Biochemist: The target is a KTSC domain-containing protein from Hyphomicrobiales: MHMKPVKSSMISQVGYDAAKKVLHVHFPSGAQYEYHEVEPETHLALISAKSIGQHFIKHVRGVFKHRQIEATK

The starting binder is a nanobody, numbered sequentially along its chain: QVQLVESGGGLAKPGGSLRLSCVATGTISSNRDMGWYRQAPGKDRELVAEIMSDGFALYADSVKGRFTISRDDAKNAVYLQMSDLKSEDTAVYYCNIRVLAPGRRRYDTTSYWGQGTRVTVSS

Computed backbone of the complex, before any changes:
């Protein structure tokens, strides 16, 4: 899985593990989250959206179960 | 019943500061995101800031570096410290709580909204 930058003020990078159906989202603050049971179609819709940040808030955040990764200082 | 009470709005001059507070009454699950949205006249409501249950915060580009969101879970409260205020910050600010209840594959999400507190920034 490889993280790619996206054009968004809210999200800095997105990655997708199709085998595990896990969407990885990195934020400008350095925070990193996994979203689980995300189908490939949802990933494609997110990275193809006119506003990736608005799409994320509306269709990903609070919909798919999540886990924060990298809570180290 | 969950009710959100906002306070702290008012009139400020450019460069000034205001601190918004929002306190929830009633019992709400700890797995919740709390945040602030705003709506200026003639515009759609937009996210200003959101803070997740683990303390992670998201900010709109227009307020990054000027606004700070925080939460106090013991008081069921969320705060927005606004600094370096600009005329474009003039809006009604709404408190929002999104409770992320467990569903089978996804969250069952419930949103609660306050009635809003007005912020006016003018010289």
């Amino acid at each position: 899985m490889h993280m790619k930058p996206v054009k968004s003020s809210m999200i800095s990078q997105v990655g997708y593990d199709a085998a595990k159906k896990v969407l990885h989202v990195h934020f400008p603050s350095g925070a990193q989250y996994e979203y689980h049971e995300v189908e490939p179609e949802t990933h494609l819709a997110l990275i193809s959206a006119k506003s990736i940040g608005q799409h994320f808030i509306k269709h990903v955040r609070g919909v798919f179960k999540h886990r924060q990764i990298e809570a180290t200082k | 019943q969950v009710q959100l009470v906002e306070s702290g709005g008012g009139l400020a001059k450019p460069g000034g500061s205001l601190r918004l507070s929002c306190v929830a009454t009633g019992t709400i699950s700890s797995n919740r995101d709390m945040g602030w949205y705003r709506q200026a006249p003639g515009k759609d409501r937009e996210l200003v800031a959101e803070i997740m249950s683990d303390g992670f915060a998201l900010y709109a580009d227009s307020v990054k570096g000027r606004f700070t969101i925080s939460r106090d879970d013991a008081k069921n409260a969320v705060y927005l410290q606004m600094s370096d205020l600009k005329s474009e910050d003039t809006a009604v600010y709404y408190c929002n709580i999104r409770v992320l209840a467990p569903g089978r594959r996804r969250y069952d999400t419930t949103s609660y909204w306050g009635q809003g507190t007005r912020v006016t920034v003018s010289s």

What does the site look like?

Structural biologist: It includes the target's strand residues F27, Y33 and H66, helical residues Q54, F56 and I57, and loops bearing S9, M10, E37 and the stretch from R61 to K65. Every structure and outcome here is computed, and none has been measured. The starting nanobody has no reliably predicted binding mode.

Biochemist: What happens with D33E in CDR1 and L58N in CDR2?

Structural biologist: The modelled interaction gets weaker. One substitution lengthens an acid and the other makes a hydrophobic position polar, but neither design docks convincingly, so contacts offer no explanation.

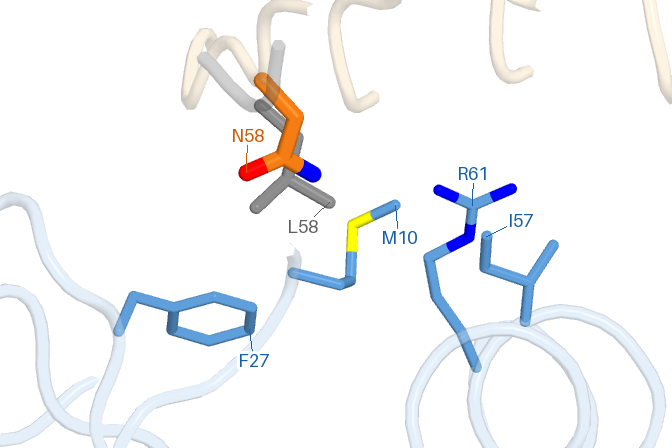
Binder substitution L58N near target M10, F27, I57 and R61, with the old side chain gray, the new one orange and target residues blue. The close-ups each come from a single predicted structure, whose polar contacts are dashed; some don't hold up in repeat predictions, and the text doesn't count them.

Biochemist: And E50G in CDR2 with Y107R in CDR3?

Structural biologist: The calculation disfavors that pair. It removes an acid and trades a ring for a positive charge, again without a dependable pose to interpret. The starting design remains the parent sequence.

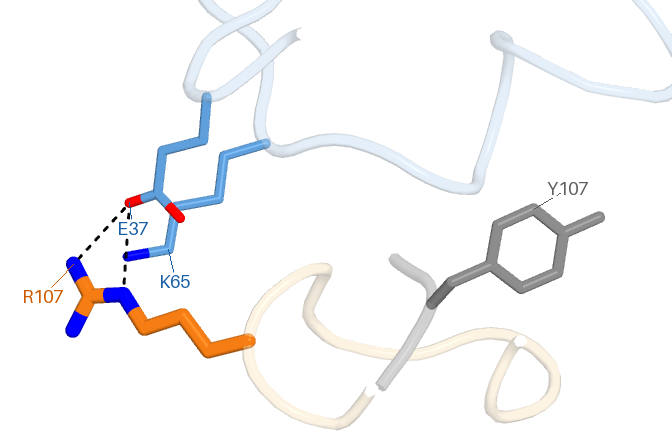
Y107R near target E37 and K65, with the old binder laid onto the new pose.

Biochemist: What about D33I with F56N in CDR2?

Structural biologist: The modelled interaction gets stronger, and this becomes the parent sequence. A credible pose appears, with binder I33 against target R61, while binder N56 rests on target Y33 and hydrogen-bonds to R61. Arginine's hydrocarbon stem and polar tip could suit both newcomers, though their contributions can't be separated.

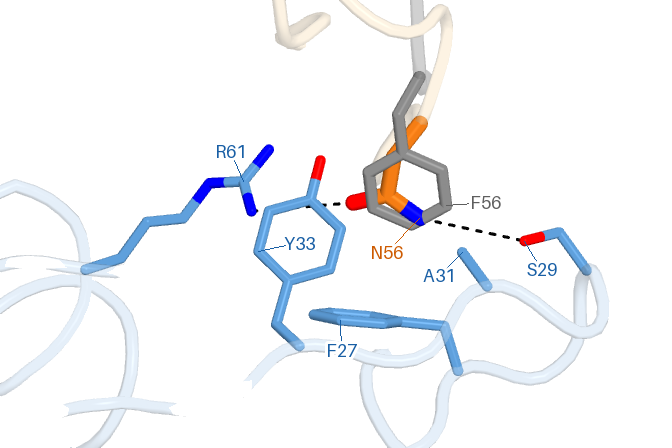
F56N with target F27, S29, A31, Y33 and R61.

Biochemist: Next, M52W in CDR2 and L100Y in CDR3?

Structural biologist: The pair is favored by the calculation and carried forward. Binder M52 touches target Y33, R61 and H66; tryptophan gives up H66 but adds target F27 and F56, plausibly because a broad ring suits that aromatic cluster. Binder Y100 keeps leucine's contact with target G62 and adds H66. Binder Y59 and D61 gain backbone hydrogen bonds to target S9, although binder N56 loses both earlier contacts and L58 leaves target R61.

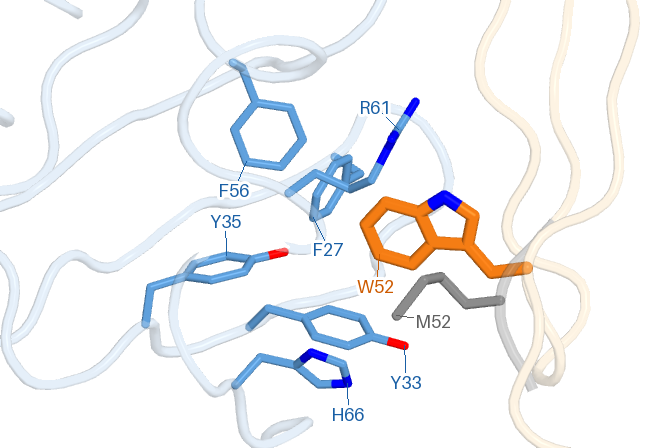
M52W among target F27, Y33, Y35, F56, R61 and H66.

Biochemist: How does W52F fare alongside R106M in CDR3?

Structural biologist: The modelled interaction gets much weaker, and the pose becomes unreliable. Phenylalanine offers the aromatic cluster a smaller ring. Methionine can't reproduce binder R106's salt bridge to target E39 or its hydrogen bond to the E37 backbone. Either loss could be responsible.

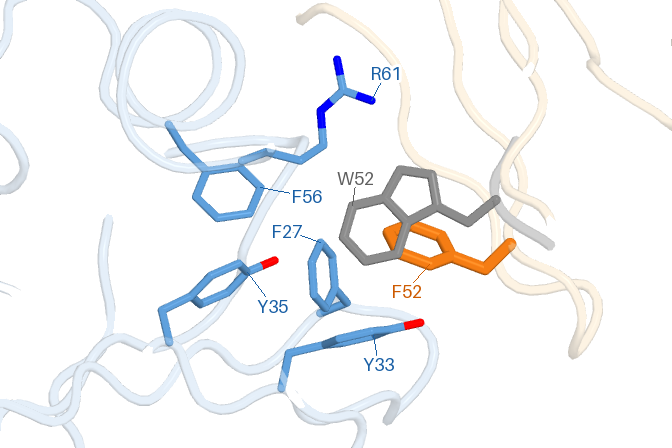
W52F with target F27, Y33, Y35, F56 and R61.

Biochemist: What of R98L and Y100K, both in CDR3?

Structural biologist: Together they are disfavored. Leucine removes a positive charge close to target R61, but lysine only grazes target G62 and H66, where the tyrosine ring packs. Binder Y107 and T109 also lose hydrogen bonds to the backbones of H66 and G62, respectively.

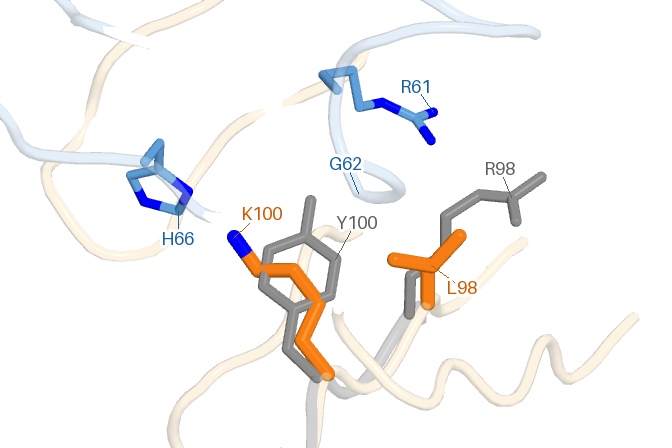
Y100K and R98L beside target R61, G62 and H66.

Biochemist: And W52L with R105G in CDR3?

Structural biologist: The calculation strongly disfavors them, leaving no trustworthy pose. Leucine has less surface for the aromatic cluster, and glycine can't make binder R105's salt bridges to target E37 and E39. Again, the blame can't be divided.

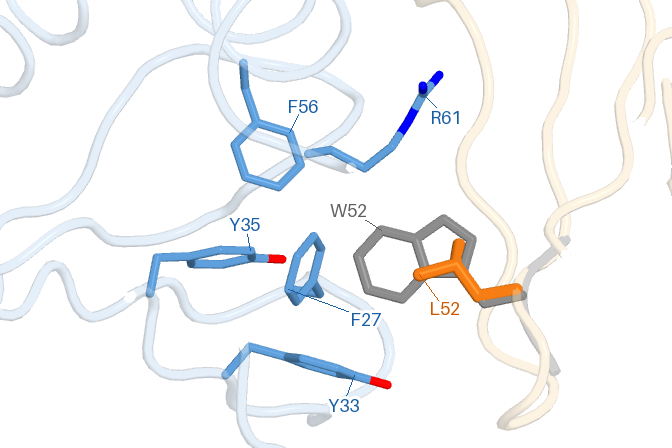
W52L near target F27, Y33, F56 and R61, with the variant laid onto the earlier pose.

Biochemist: What does R98L do alone?

Structural biologist: It strengthens the modelled interaction and joins the parent sequence. Leucine hardly reaches target R61, so the benefit probably comes from relieving repulsion between two arginines. Binder Y100 loses its contact with target G62, and binder T109 trades its hydrogen bond there for packing. This result also implicates Y100K in the earlier pair's setback.

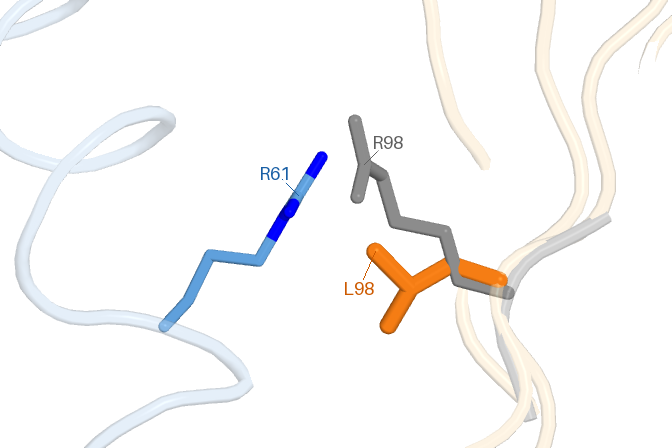
R98L beside target R61.

Biochemist: How about I33Y with P102D in CDR3?

Structural biologist: The calculation favors them, and both stay. Binder I33 by now only brushes target R61, whereas tyrosine packs against it, as flat rings often do with arginine. Binder P102 has no persistent contact, but aspartate meets the oppositely charged target K65. Either may help. Binder L47 also gains a backbone hydrogen bond to target Q54, while binder T109 loses its packing on G62.

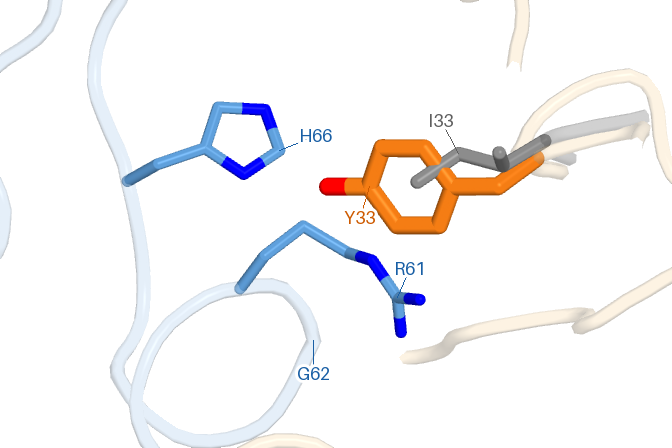
I33Y with target R61, G62 and H66.

Biochemist: Then T109N, in CDR3?

Structural biologist: The modelled interaction strengthens, giving a new parent sequence. Threonine just skims target G62, while asparagine's longer-reaching amide hydrogen-bonds to its backbone. That may steady the loop, since binder D102 now forms a salt bridge with target K65 and binder Y107 adds packing on target V63.

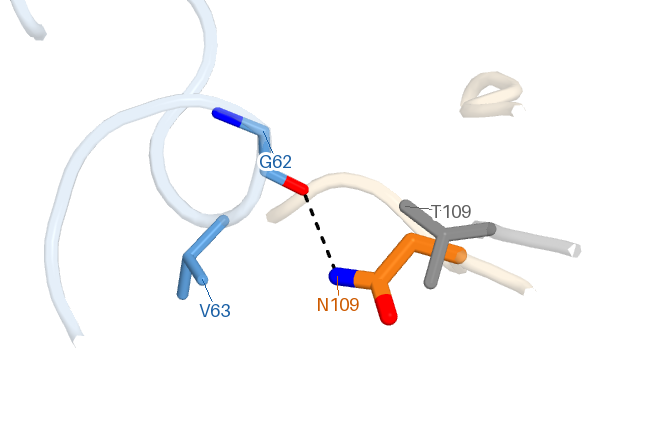
T109N beside target G62 and V63.

Biochemist: What comes of Y107N?

Structural biologist: A much weaker modelled interaction. Binder Y107 lies along target G62 through H66, pairs backbones with V63, and hydrogen-bonds to H66's backbone and side chain. Asparagine holds no lasting contact. The binder's D102 and G103 also lose their bonds to target K65, and R105 its salt bridge to target E37, suggesting that tyrosine anchors CDR3.

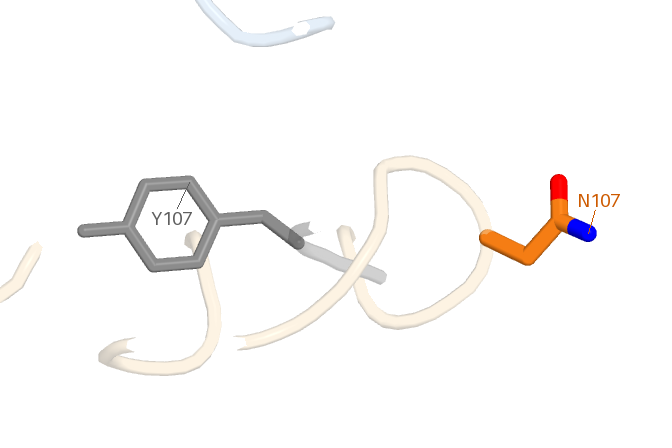
Y107N, with the old binder laid onto the new pose and no target residue close enough to draw.

Biochemist: And E50W?

Structural biologist: It is heavily disfavored. Binder E50 forms a salt bridge with target R61; with bulky, neutral tryptophan, no convincing pose remains. Lost charge pairing or crowding could explain that.

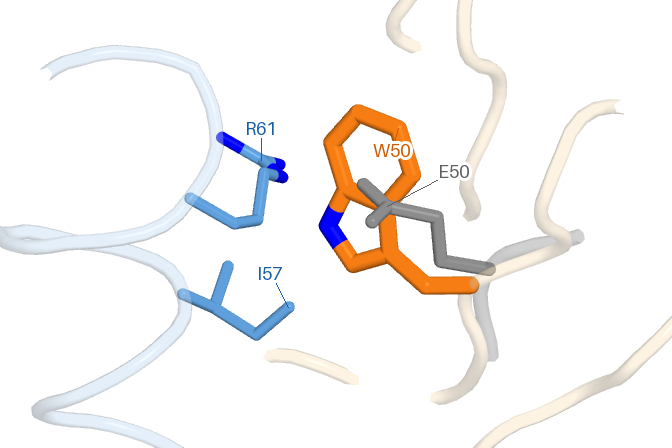
E50W near target I57 and R61, with the variant laid onto the earlier pose.

Biochemist: What if the binder takes Y33N and Y100Q?

Structural biologist: The modelled interaction weakens sharply. The two rings pack on target R61 and H66, respectively, and the smaller amides make only glancing contact. Binder Y107 also loses its packing on target V63. Ring surface seems to matter at one or both positions.

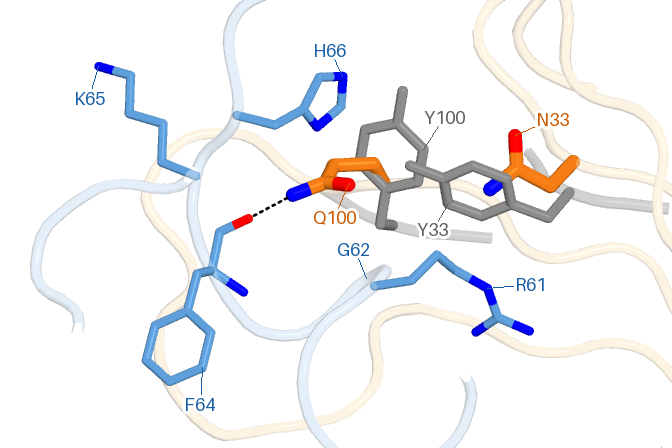
Y100Q and Y33N with target R61, G62, F64, K65 and H66.

Biochemist: How does S111D, in CDR3, turn out?

Structural biologist: The calculation disfavors it. Neither residue consistently touches the target, so direct contacts don't explain why. Binder D102 and G103 lose their bonds to target K65, and binder R106 leaves target F64, so the new charge may disturb the loop indirectly.

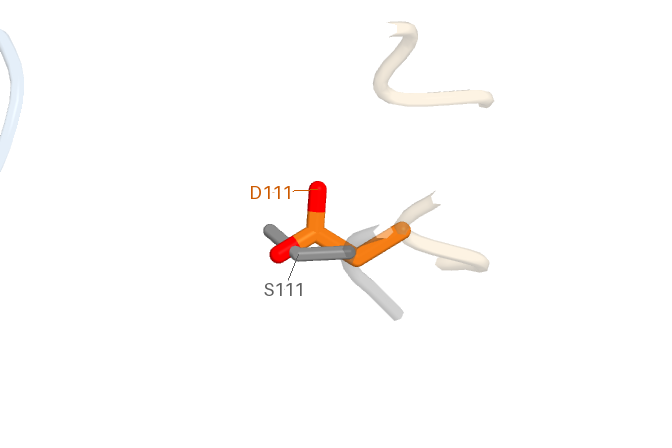
S111D, with no target residue close enough to draw.

Biochemist: What about E50T?

Structural biologist: The modelled interaction is far weaker, with no reliable pose. Threonine is small, so crowding is unlikely here. What it shares with tryptophan is the loss of the salt bridge to target R61, the likeliest cause in both cases.

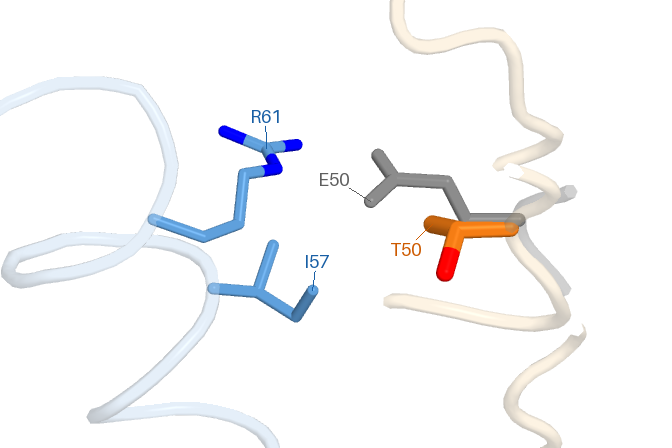
E50T near target I57 and R61, with the variant laid onto the earlier pose.

Biochemist: And Y107F?

Structural biologist: That is strongly disfavored. Phenylalanine keeps the ring yet sustains none of tyrosine's contacts, and binder D102's salt bridge to target K65 disappears. The hydroxyl, probably through hydrogen bonding at target H66, seems necessary to seat the ring. Since asparagine also fares badly, polarity alone appears insufficient.

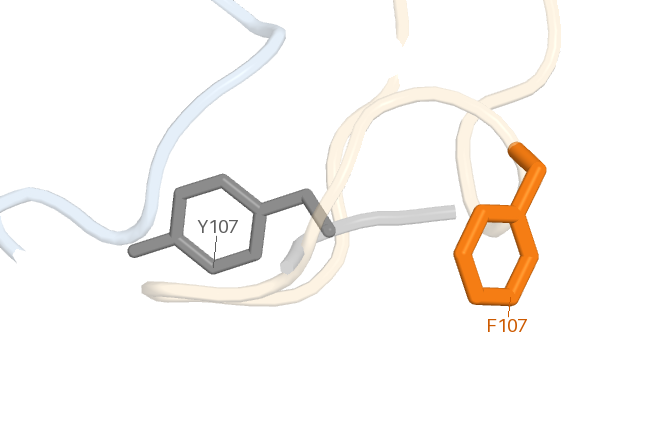
Y107F, with the old binder laid onto the new pose and no target residue close enough to draw.

Biochemist: Which design is best overall?

Structural biologist: The one completed by T109N: QVQLVESGGGLAKPGGSLRLSCVATGTISSNRYMGWYRQAPGKDRELVAEIWSDGNALYADSVKGRFTISRDDAKNAVYLQMSDLKSEDTAVYYCNILVYADGRRRYDNTSYWGQGTRVTVSS

Relative to the start, it carries D33Y, M52W, F56N, R98L, L100Y, P102D and T109N. Its modelled interaction is far stronger, and its interface is confidently predicted.

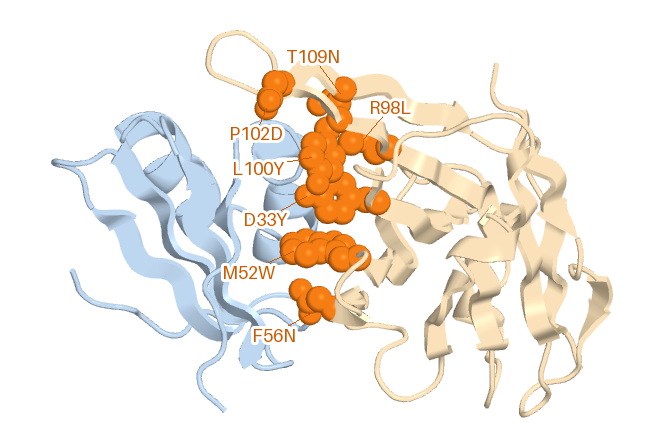
The final complex, with the target pale blue, the binder pale orange and side chains that differ from the start as orange spheres.

Biochemist: So what does this target want from a binder?

Structural biologist: The predictions favor surrounding target R61 with an acid at binder 50, rings at binder 33 and 52, and a hydrogen bond from framework Y37. Binder W52 also covers the target's aromatic cluster, with binder N56 and L58 adjoining target F27. Binder Y59, D61 and K64 hydrogen-bond to target S9.

Along target G62 to H66, they favor tyrosine at binder 107, a ring at 100 and an amide at 109 to reach the backbone. Binder D102 and R105 complement the charges of target K65 and E37. The preferences at 33, 52, 100, 102 and 105 are less certain because they come from paired substitutions.

The clearest things to avoid, according to the calculation, are losing the binder's E50 charge or Y107's ring or hydroxyl, keeping arginine at 98 beside target R61, and putting aspartate at 111.